The target is a kringle domain of human plasminogen: ECMHCSGENYDGKISKTMSGLECQAWDSQSPHAHGYIPSKFPNKNLKKNYCRNPDRELRPWCFTTDPNKRWELCDIPRC

The starting binder is a nanobody (VHH): EVQLLESGGGEVQPGGSLRLSCAASGFTISSYLMSWYRQAPGKQREWVSTIFDDGSTAYAESVKGRFTISRDNAKNTLYLQMSSLRAEDTAVYYCAALPAFIGSRVRPDYWGQGTLVTVKP

In silico complex, binder last:
């Protein structure tokens, strides 16, 4: 459950953001519509609502379940 | 300048139908994810439906089988065909646009001003 570099290959199961918000599932469009569709990006490992780094951000992140906060970084320990 | 302008709202009896339109300017809707949301008085905004850039669609469970999202790329217009309307569908309906490409995480959603749909009790 730790990451290397910016976590581009992180495949763990952390599903909460830095502020403790639960992540929106990647295959869901509620509350936030988005283009990171798991079937369109199979090599990005966009499973369930786990934190991932599909776009070379500085850390893994997710869309949040709070309709007022589109996305947030996740606090993933480095190895 | 990006603009989204909804129209087609109004009052309707239960079981009735309405078609909402969202005219877009300043961008080409076929390159975007286009969505409908709604907000009833005193409630949080609720996702209704999305049409993806490849034409595939998704719906909230509460509207499946009753609502159909579509678009006319030549007119740069998004539609929501609503049928079998119920009192709980009463809300202001908003269209929203999101770029359909990798790296769009941080870009803000674009929103219309909304169109009111009232289903009489």
């Amino acid at each position: 459950e730790c990451m290397h570099c910016s976590g581009e290959n992180y495949d763990g199961k952390i599903s909460k953001t830095m502020s403790g918000l639960e992540c929106q599932a990647w295959d869901s469009q509620s509350p936030h519509a988005h283009g990171y569709i798991p079937s369109k990006f199979p090599n990005k490992n966009l499973k369930k609502n786990y934190c991932r780094n599909p776009d070379r951000e500085l850390r893994p992140w997710c869309f949040t379940t709070d309709p007022n906060k589109r996305w947030e970084l996740c606090d993933i320990p480095r190895c | 300048e990006v603009q989204l302008l909804e129209s087609g709202g109004g009052e309707v009896q239960p079981g009735g139908s309405l078609r909402l339109s969202c005219a877009a300017s300043g961008f080409t809707i076929s390159s975007y994810l286009m969505s409908w949301y709604r907000q009833a008085p005193g409630k949080q905004r609720e996702w209704v439906s999305t049409i993806f850039d490849d034409g595939s669609t998704a719906y909230a469970e509460s509207v499946k089988g009753r609502f159909t999202i579509s678009r006319d790329n030549a007119k740069n217009t998004l539609y929501l065909q609503m049928s079998s309307l119920r009192a709980e569908d009463t809300a202001v309906y908003y269209c929203a646009a999101l770029p359909a490409f990798i790296g769009s995480r941080v870009r803000p959603d674009y929103w219309g001003q909304g169109t009111l749909v009232t289903v009489k009790p």

The site lies mostly in loops. It includes the target's stretch from Gln29 to Ile37, the helical Lys40, the acidic Asp55 and Glu57, the aromatic Phe41, Trp61, Phe63 and Trp71, and the basic Arg70. Numbering runs sequentially along each chain and follows no antibody scheme.

Every structure here is computed, and every outcome comes from comparing modelled interfaces, with nothing measured. Each mutant is made from the best binder so far, called the reference, and ranked against it. The first reference is the starting nanobody, which cannot be placed on the target with confidence.

What happens when p.Phe52Ile in CDR2 is combined with p.Gly103Leu and p.Arg105Ile in CDR3?

Prediction: The mutant probably ranks lower and is set aside. Aliphatic side chains replace a ring, a flexible glycine and a positive charge, but neither design has a reliable pose to explain the result.

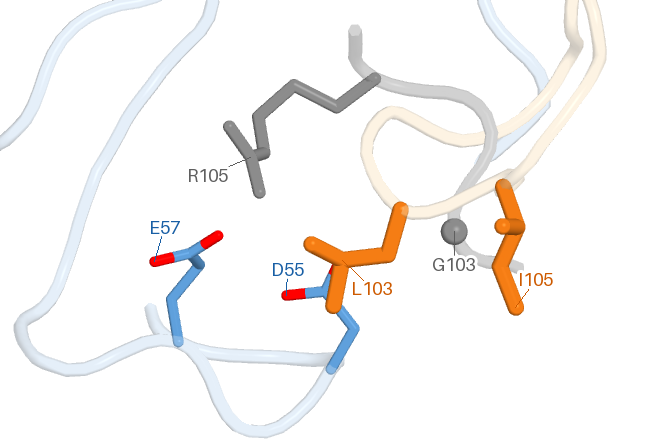
Mutations p.Arg105Ile and p.Gly103Leu near target Asp55 and Glu57, with the old binder laid onto the new pose, old side chains gray, new ones orange and target residues blue. Only one of the repeated predictions is pictured each time, with dashes for its possible hydrogen bonds; the text counts only contacts that most of the models share.

How does the nanobody fare with p.Ser35Phe in CDR1 plus p.Ile102Trp and p.Arg105Ile in CDR3?

Prediction: It ranks lower, so the reference stands. Two bulky rings arrive and a charge leaves. With the placement still uncertain, no single mutation can be blamed.

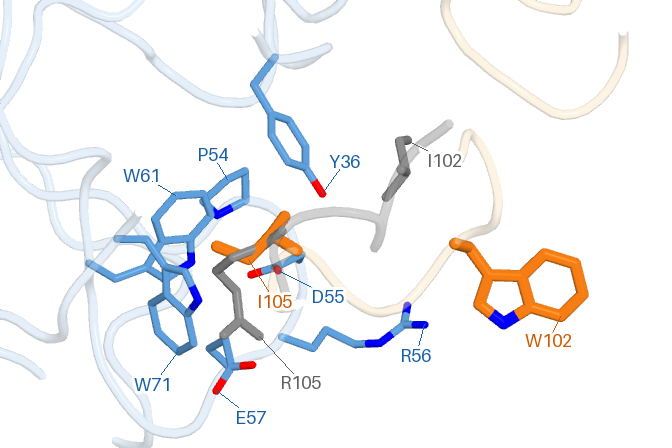
Mutations p.Arg105Ile and p.Ile102Trp, with target residues including Tyr36, Asp55, Glu57 and Trp61.

What follows from p.Phe52Trp and p.Asp53Gln in CDR2, together with p.Val106Gly in CDR3?

Prediction: The rank is about the same, and the mutations are not kept. Enlarging a ring, removing an acid and loosening CDR3 leave the pose unresolved.

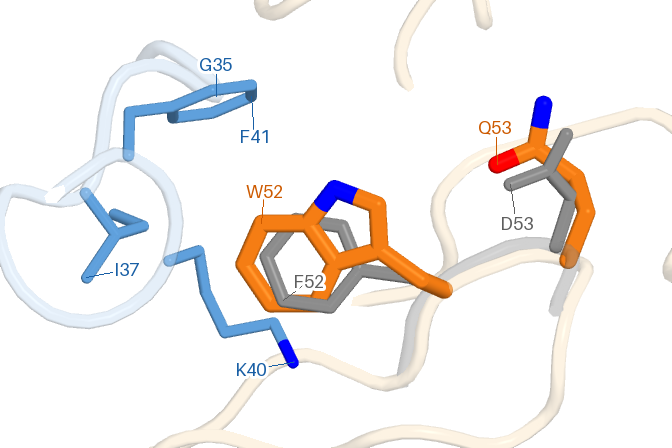
Mutations p.Phe52Trp and p.Asp53Gln near target Ile37, Lys40 and Phe41, with the old binder overlaid on the new pose.

Where does a mutant with p.Ser31Arg in CDR1 and p.Ile102Leu and p.Val106Pro in CDR3 land?

Prediction: Roughly level with the reference, which stays. Arginine adds a charge and proline restricts the backbone, yet no trustworthy interface emerges.

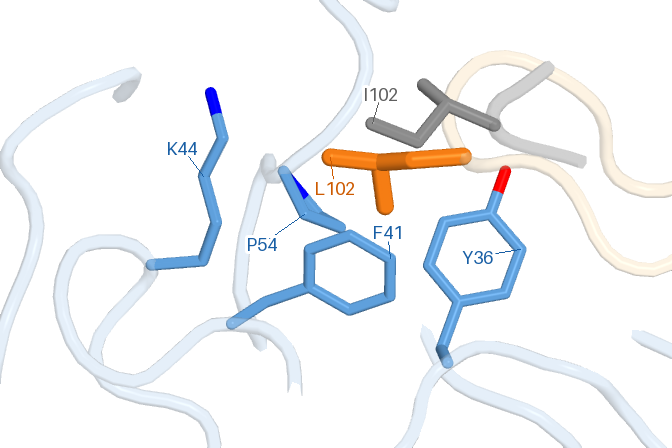
Mutation p.Ile102Leu with target Tyr36, Phe41, Lys44 and Pro54.

What does p.Val106Tyr do on its own?

Prediction: It leaves the rank essentially unchanged and is dropped. A large aromatic side chain at this CDR3 position does not settle how the nanobody sits.

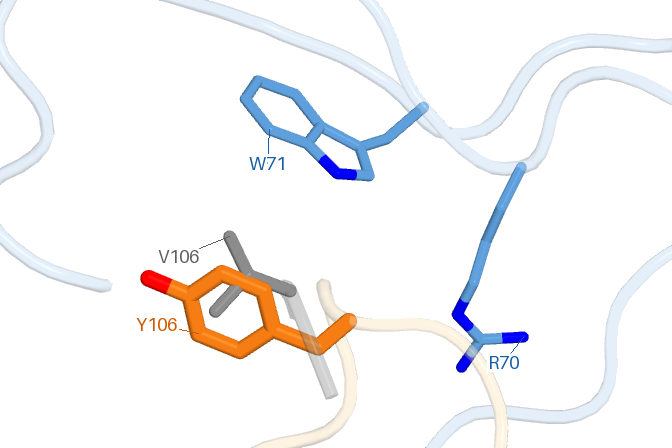
Mutation p.Val106Tyr beside target Arg70 and Trp71.

Suppose p.Ser31Arg and p.Ile102Leu come with p.Pro108Ala in CDR3. What is the result?

Prediction: The mutant about ties with the reference and does not replace it. Removing a proline should free the backbone, but there are no dependable contacts to interpret.

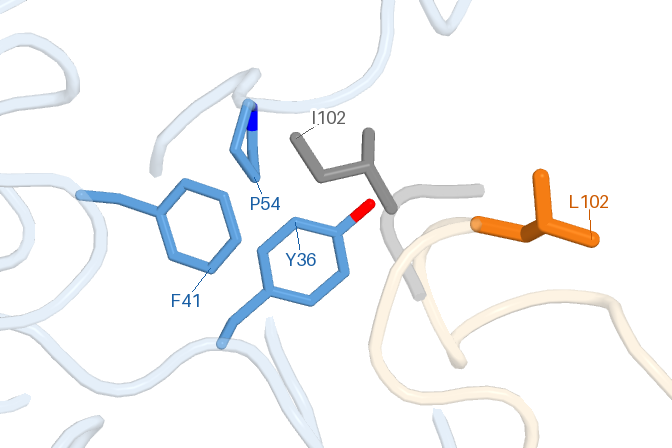
Mutation p.Ile102Leu with target Tyr36, Phe41 and Pro54.

Does p.Ser104Leu, in the middle of CDR3, move the ranking?

Prediction: Not appreciably, so serine stays. Exchanging a small hydroxyl side chain for a larger hydrophobic one leaves the binding mode undefined.

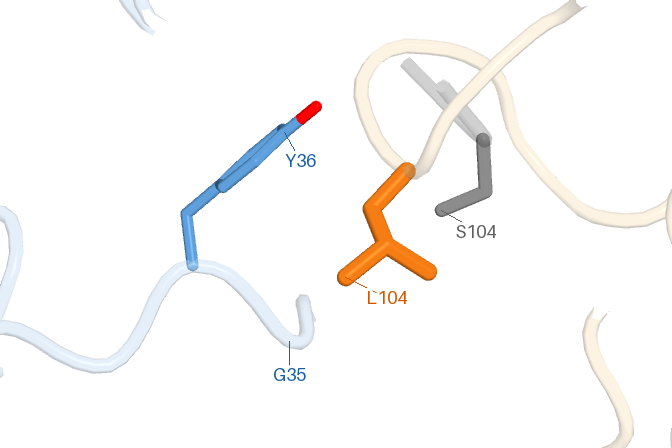
Mutation p.Ser104Leu beside target Gly35 and Tyr36.

What is the effect of p.Leu33Asn in CDR1 with p.Gly103Tyr and p.Arg105Tyr in CDR3?

Prediction: This combination ranks lower and is discarded. CDR1 loses a hydrophobic side chain while CDR3 gains two rings and loses a charge. The poses are too uncertain to show which matters.

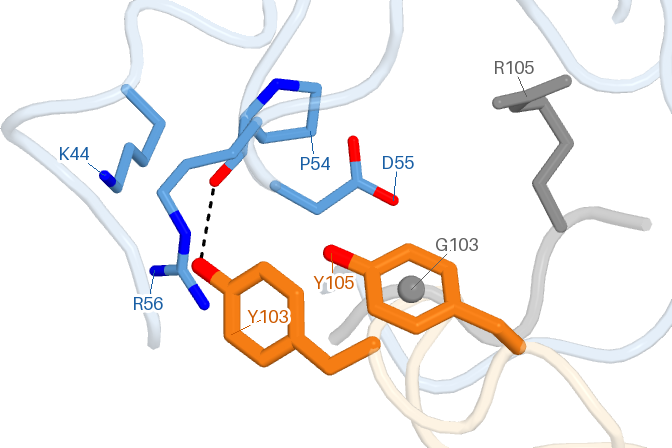
Mutations p.Arg105Tyr and p.Gly103Tyr near target Lys44, Pro54, Asp55 and Arg56, with the old binder overlaid on the new pose.

How do p.Thr50Gln and p.Asp54Tyr in CDR2 perform alongside p.Arg105Phe in CDR3?

Prediction: Together they rank lower, and the starting nanobody remains the reference. No credible pose offers a reason. Every mutant so far that replaces binder Arg105 ranks lower or probably lower, but each carries other mutations, so arginine is not shown to be necessary.

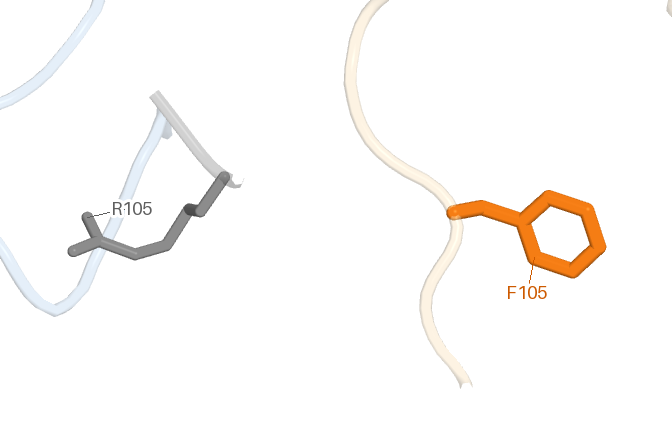
Mutation p.Arg105Phe, with the old binder overlaid on the new pose and no target residue near enough to draw.

What comes of p.Ala58Asp in CDR2 with p.Val106Gly and p.Arg107Glu in CDR3?

Prediction: The mutant ranks higher and becomes the reference, carrying all three mutations forward. The nanobody now has a defined pose. Its Asp58 only grazes target Gln29, while the backbone of its Gly106 hydrogen-bonds to target Arg70 and its Glu107 rests against that same arginine.

Reversing the charge at position 107 plausibly removes repulsion near target Arg70, although no salt bridge is modelled. Glycine may help the loop approach, but it also appears in an earlier mutant whose rank did not move. The credit belongs to the set.

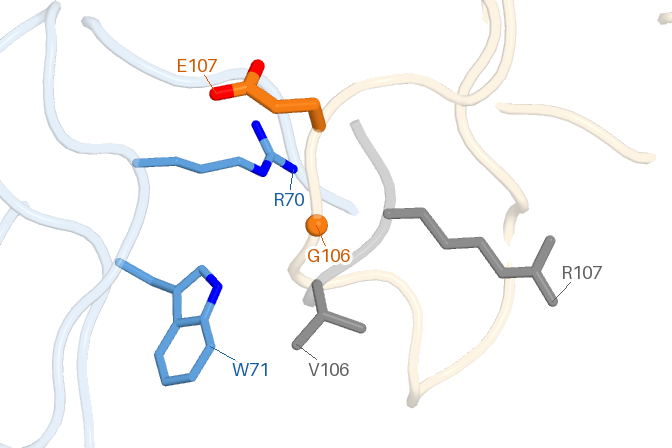
Mutations p.Val106Gly and p.Arg107Glu beside target Arg70 and Trp71.

On this reference, what does p.Leu98Tyr near the start of CDR3 do?

Prediction: Tyrosine ranks higher and joins the reference. Binder Leu98 lies against target Ala33 and His34, whereas Tyr98 keeps the Ala33 contact and exchanges His34 for Arg70. Elsewhere, binder Thr50 gains a hydrogen bond to target Gln29. The ring probably suits this spot because it can reach a small hydrophobic side chain while offering a broad surface to arginine.

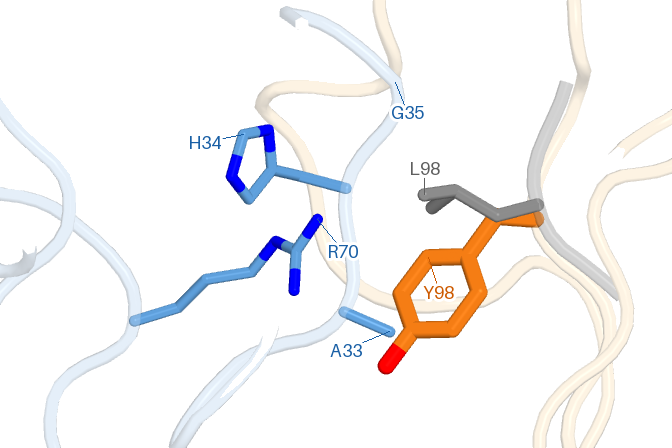
Mutation p.Leu98Tyr with target Ala33, His34, Gly35 and Arg70.

With target Arg70 nearby, how does p.Tyr98Glu compare?

Prediction: It ranks far lower, and tyrosine is retained. Binder Glu98 forms a salt bridge with target Arg70 but gives up the ring's packing against that residue and Ala33. The hydrogen bond from binder Thr50 to target Gln29 disappears, while binder Arg105 gains contact with target Phe63. Packing seems to count for more than charge pairing at position 98, perhaps because a carboxylate is costly to withdraw from water.

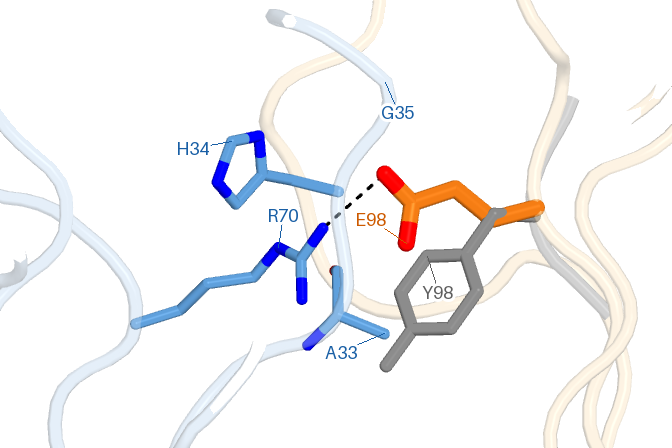
Mutation p.Tyr98Glu with target Ala33, His34, Gly35 and Arg70.

What if all three CDRs change at once, through p.Leu33Thr, p.Asp54Gln and p.Tyr98Gln?

Prediction: The mutant ranks far lower, leaving the reference in place. It can no longer be positioned reliably. In the reference, binder Leu33 touches target His34, binder Asp54 forms a salt bridge with target Lys40, and binder Tyr98 spans target Ala33 and Arg70. Neutral polar replacements could weaken all of these. Losing the ring fits the previous result, but its share cannot be separated here.

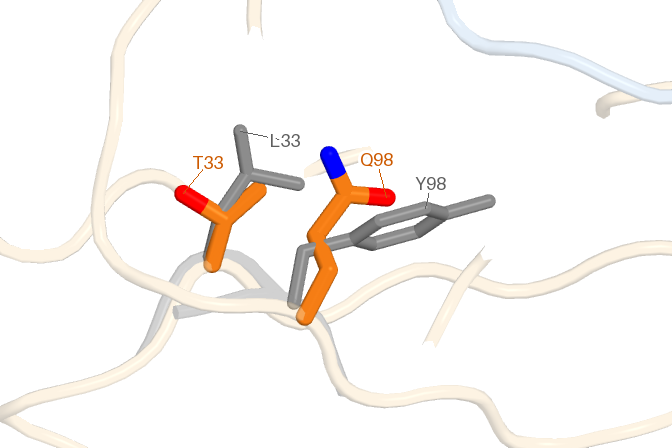
Mutations p.Tyr98Gln and p.Leu33Thr, with the old binder overlaid on the new pose and no target residue near enough to draw.

How do p.Ile102Leu, p.Arg105Val and p.Gly106Ser, all in CDR3, affect the ranking?

Prediction: The trio ranks higher and is kept. Binder Ile102 makes a backbone hydrogen bond to target Tyr36, whereas Leu102 nestles against the rings of target Tyr36 and Phe41.

Binder Arg105 contacts target Asp55, Glu57, Trp61 and Trp71, with salt bridges to both acids and a backbone hydrogen bond to target Arg70. Valine gives up those polar links. It instead bonds to target Asp55 through its backbone and sits against target Glu57, Trp61, Phe63 and Trp71. At binder position 106, glycine's backbone bond to target Arg70 gives way to a hydrogen bond from serine to target Glu57, and binder Ser104 also gains one to that acid.

Hydrophobic packing on the aromatic residues, with serines satisfying the acid, may compensate for the lost salt bridges. None of these mutations is tested alone, and context may matter: earlier mutants with Leu102 hold level, and those with other hydrophobic residues at 105 tend to rank lower.

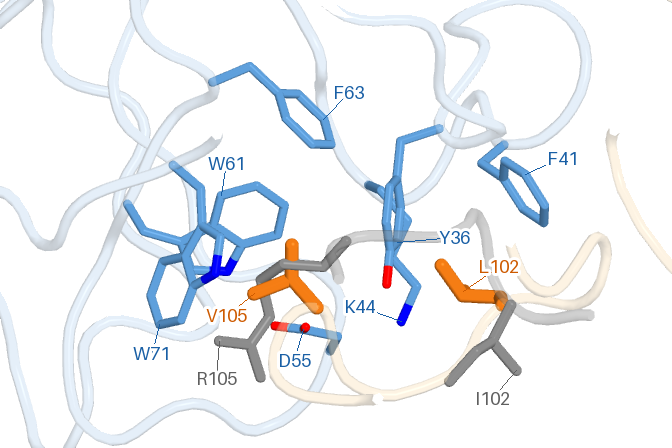
Mutations p.Arg105Val and p.Ile102Leu, with target residues including Tyr36, Phe41, Asp55, Trp61, Phe63 and Trp71.

This mutant is the best design overall: EVQLLESGGGEVQPGGSLRLSCAASGFTISSYLMSWYRQAPGKQREWVSTIFDDGSTDYAESVKGRFTISRDNAKNTLYLQMSSLRAEDTAVYYCAAYPAFLGSVSEPDYWGQGTLVTVKP

It carries p.Ala58Asp, p.Leu98Tyr, p.Ile102Leu, p.Arg105Val, p.Val106Ser and p.Arg107Glu. It ranks far higher than the start, and its predicted interface is moderately confident.

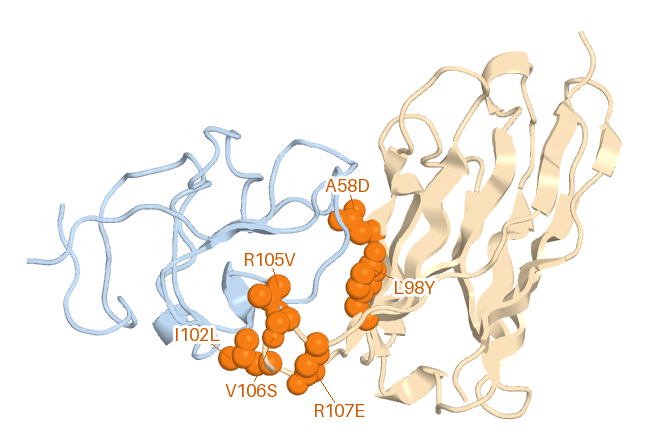
The whole final complex, with the target pale blue, the binder pale orange and side chains that differ from the start as orange spheres.

For this target, the predictions favor a CDR3 that combines packing with hydrogen bonds. The clearest evidence supports tyrosine at binder position 98, against target Ala33 and Arg70. Supported as a group are leucine at 102 against target Tyr36 and Phe41, a compact valine at 105 against target Trp61, Phe63 and Trp71, and serine at 106, which joins binder Ser104 in bonding to target Glu57. Acids at binder positions 58 and 107 arrive in a favorable set, although neither is among the final contacts.

Unchanged residues complete the modelled interface. Binder Asp53 and Asp54 pair with target Lys40, binder Leu33 covers target His34, and binder Trp47, Thr50 and Phe52 gather around target Gln29. The predictions argue against trading the ring at 98 for an acid, even to gain a salt bridge. Less firmly, they discourage making binder positions 33, 54 and 98 neutral and polar together, or using combinations that put an aromatic ring at 105.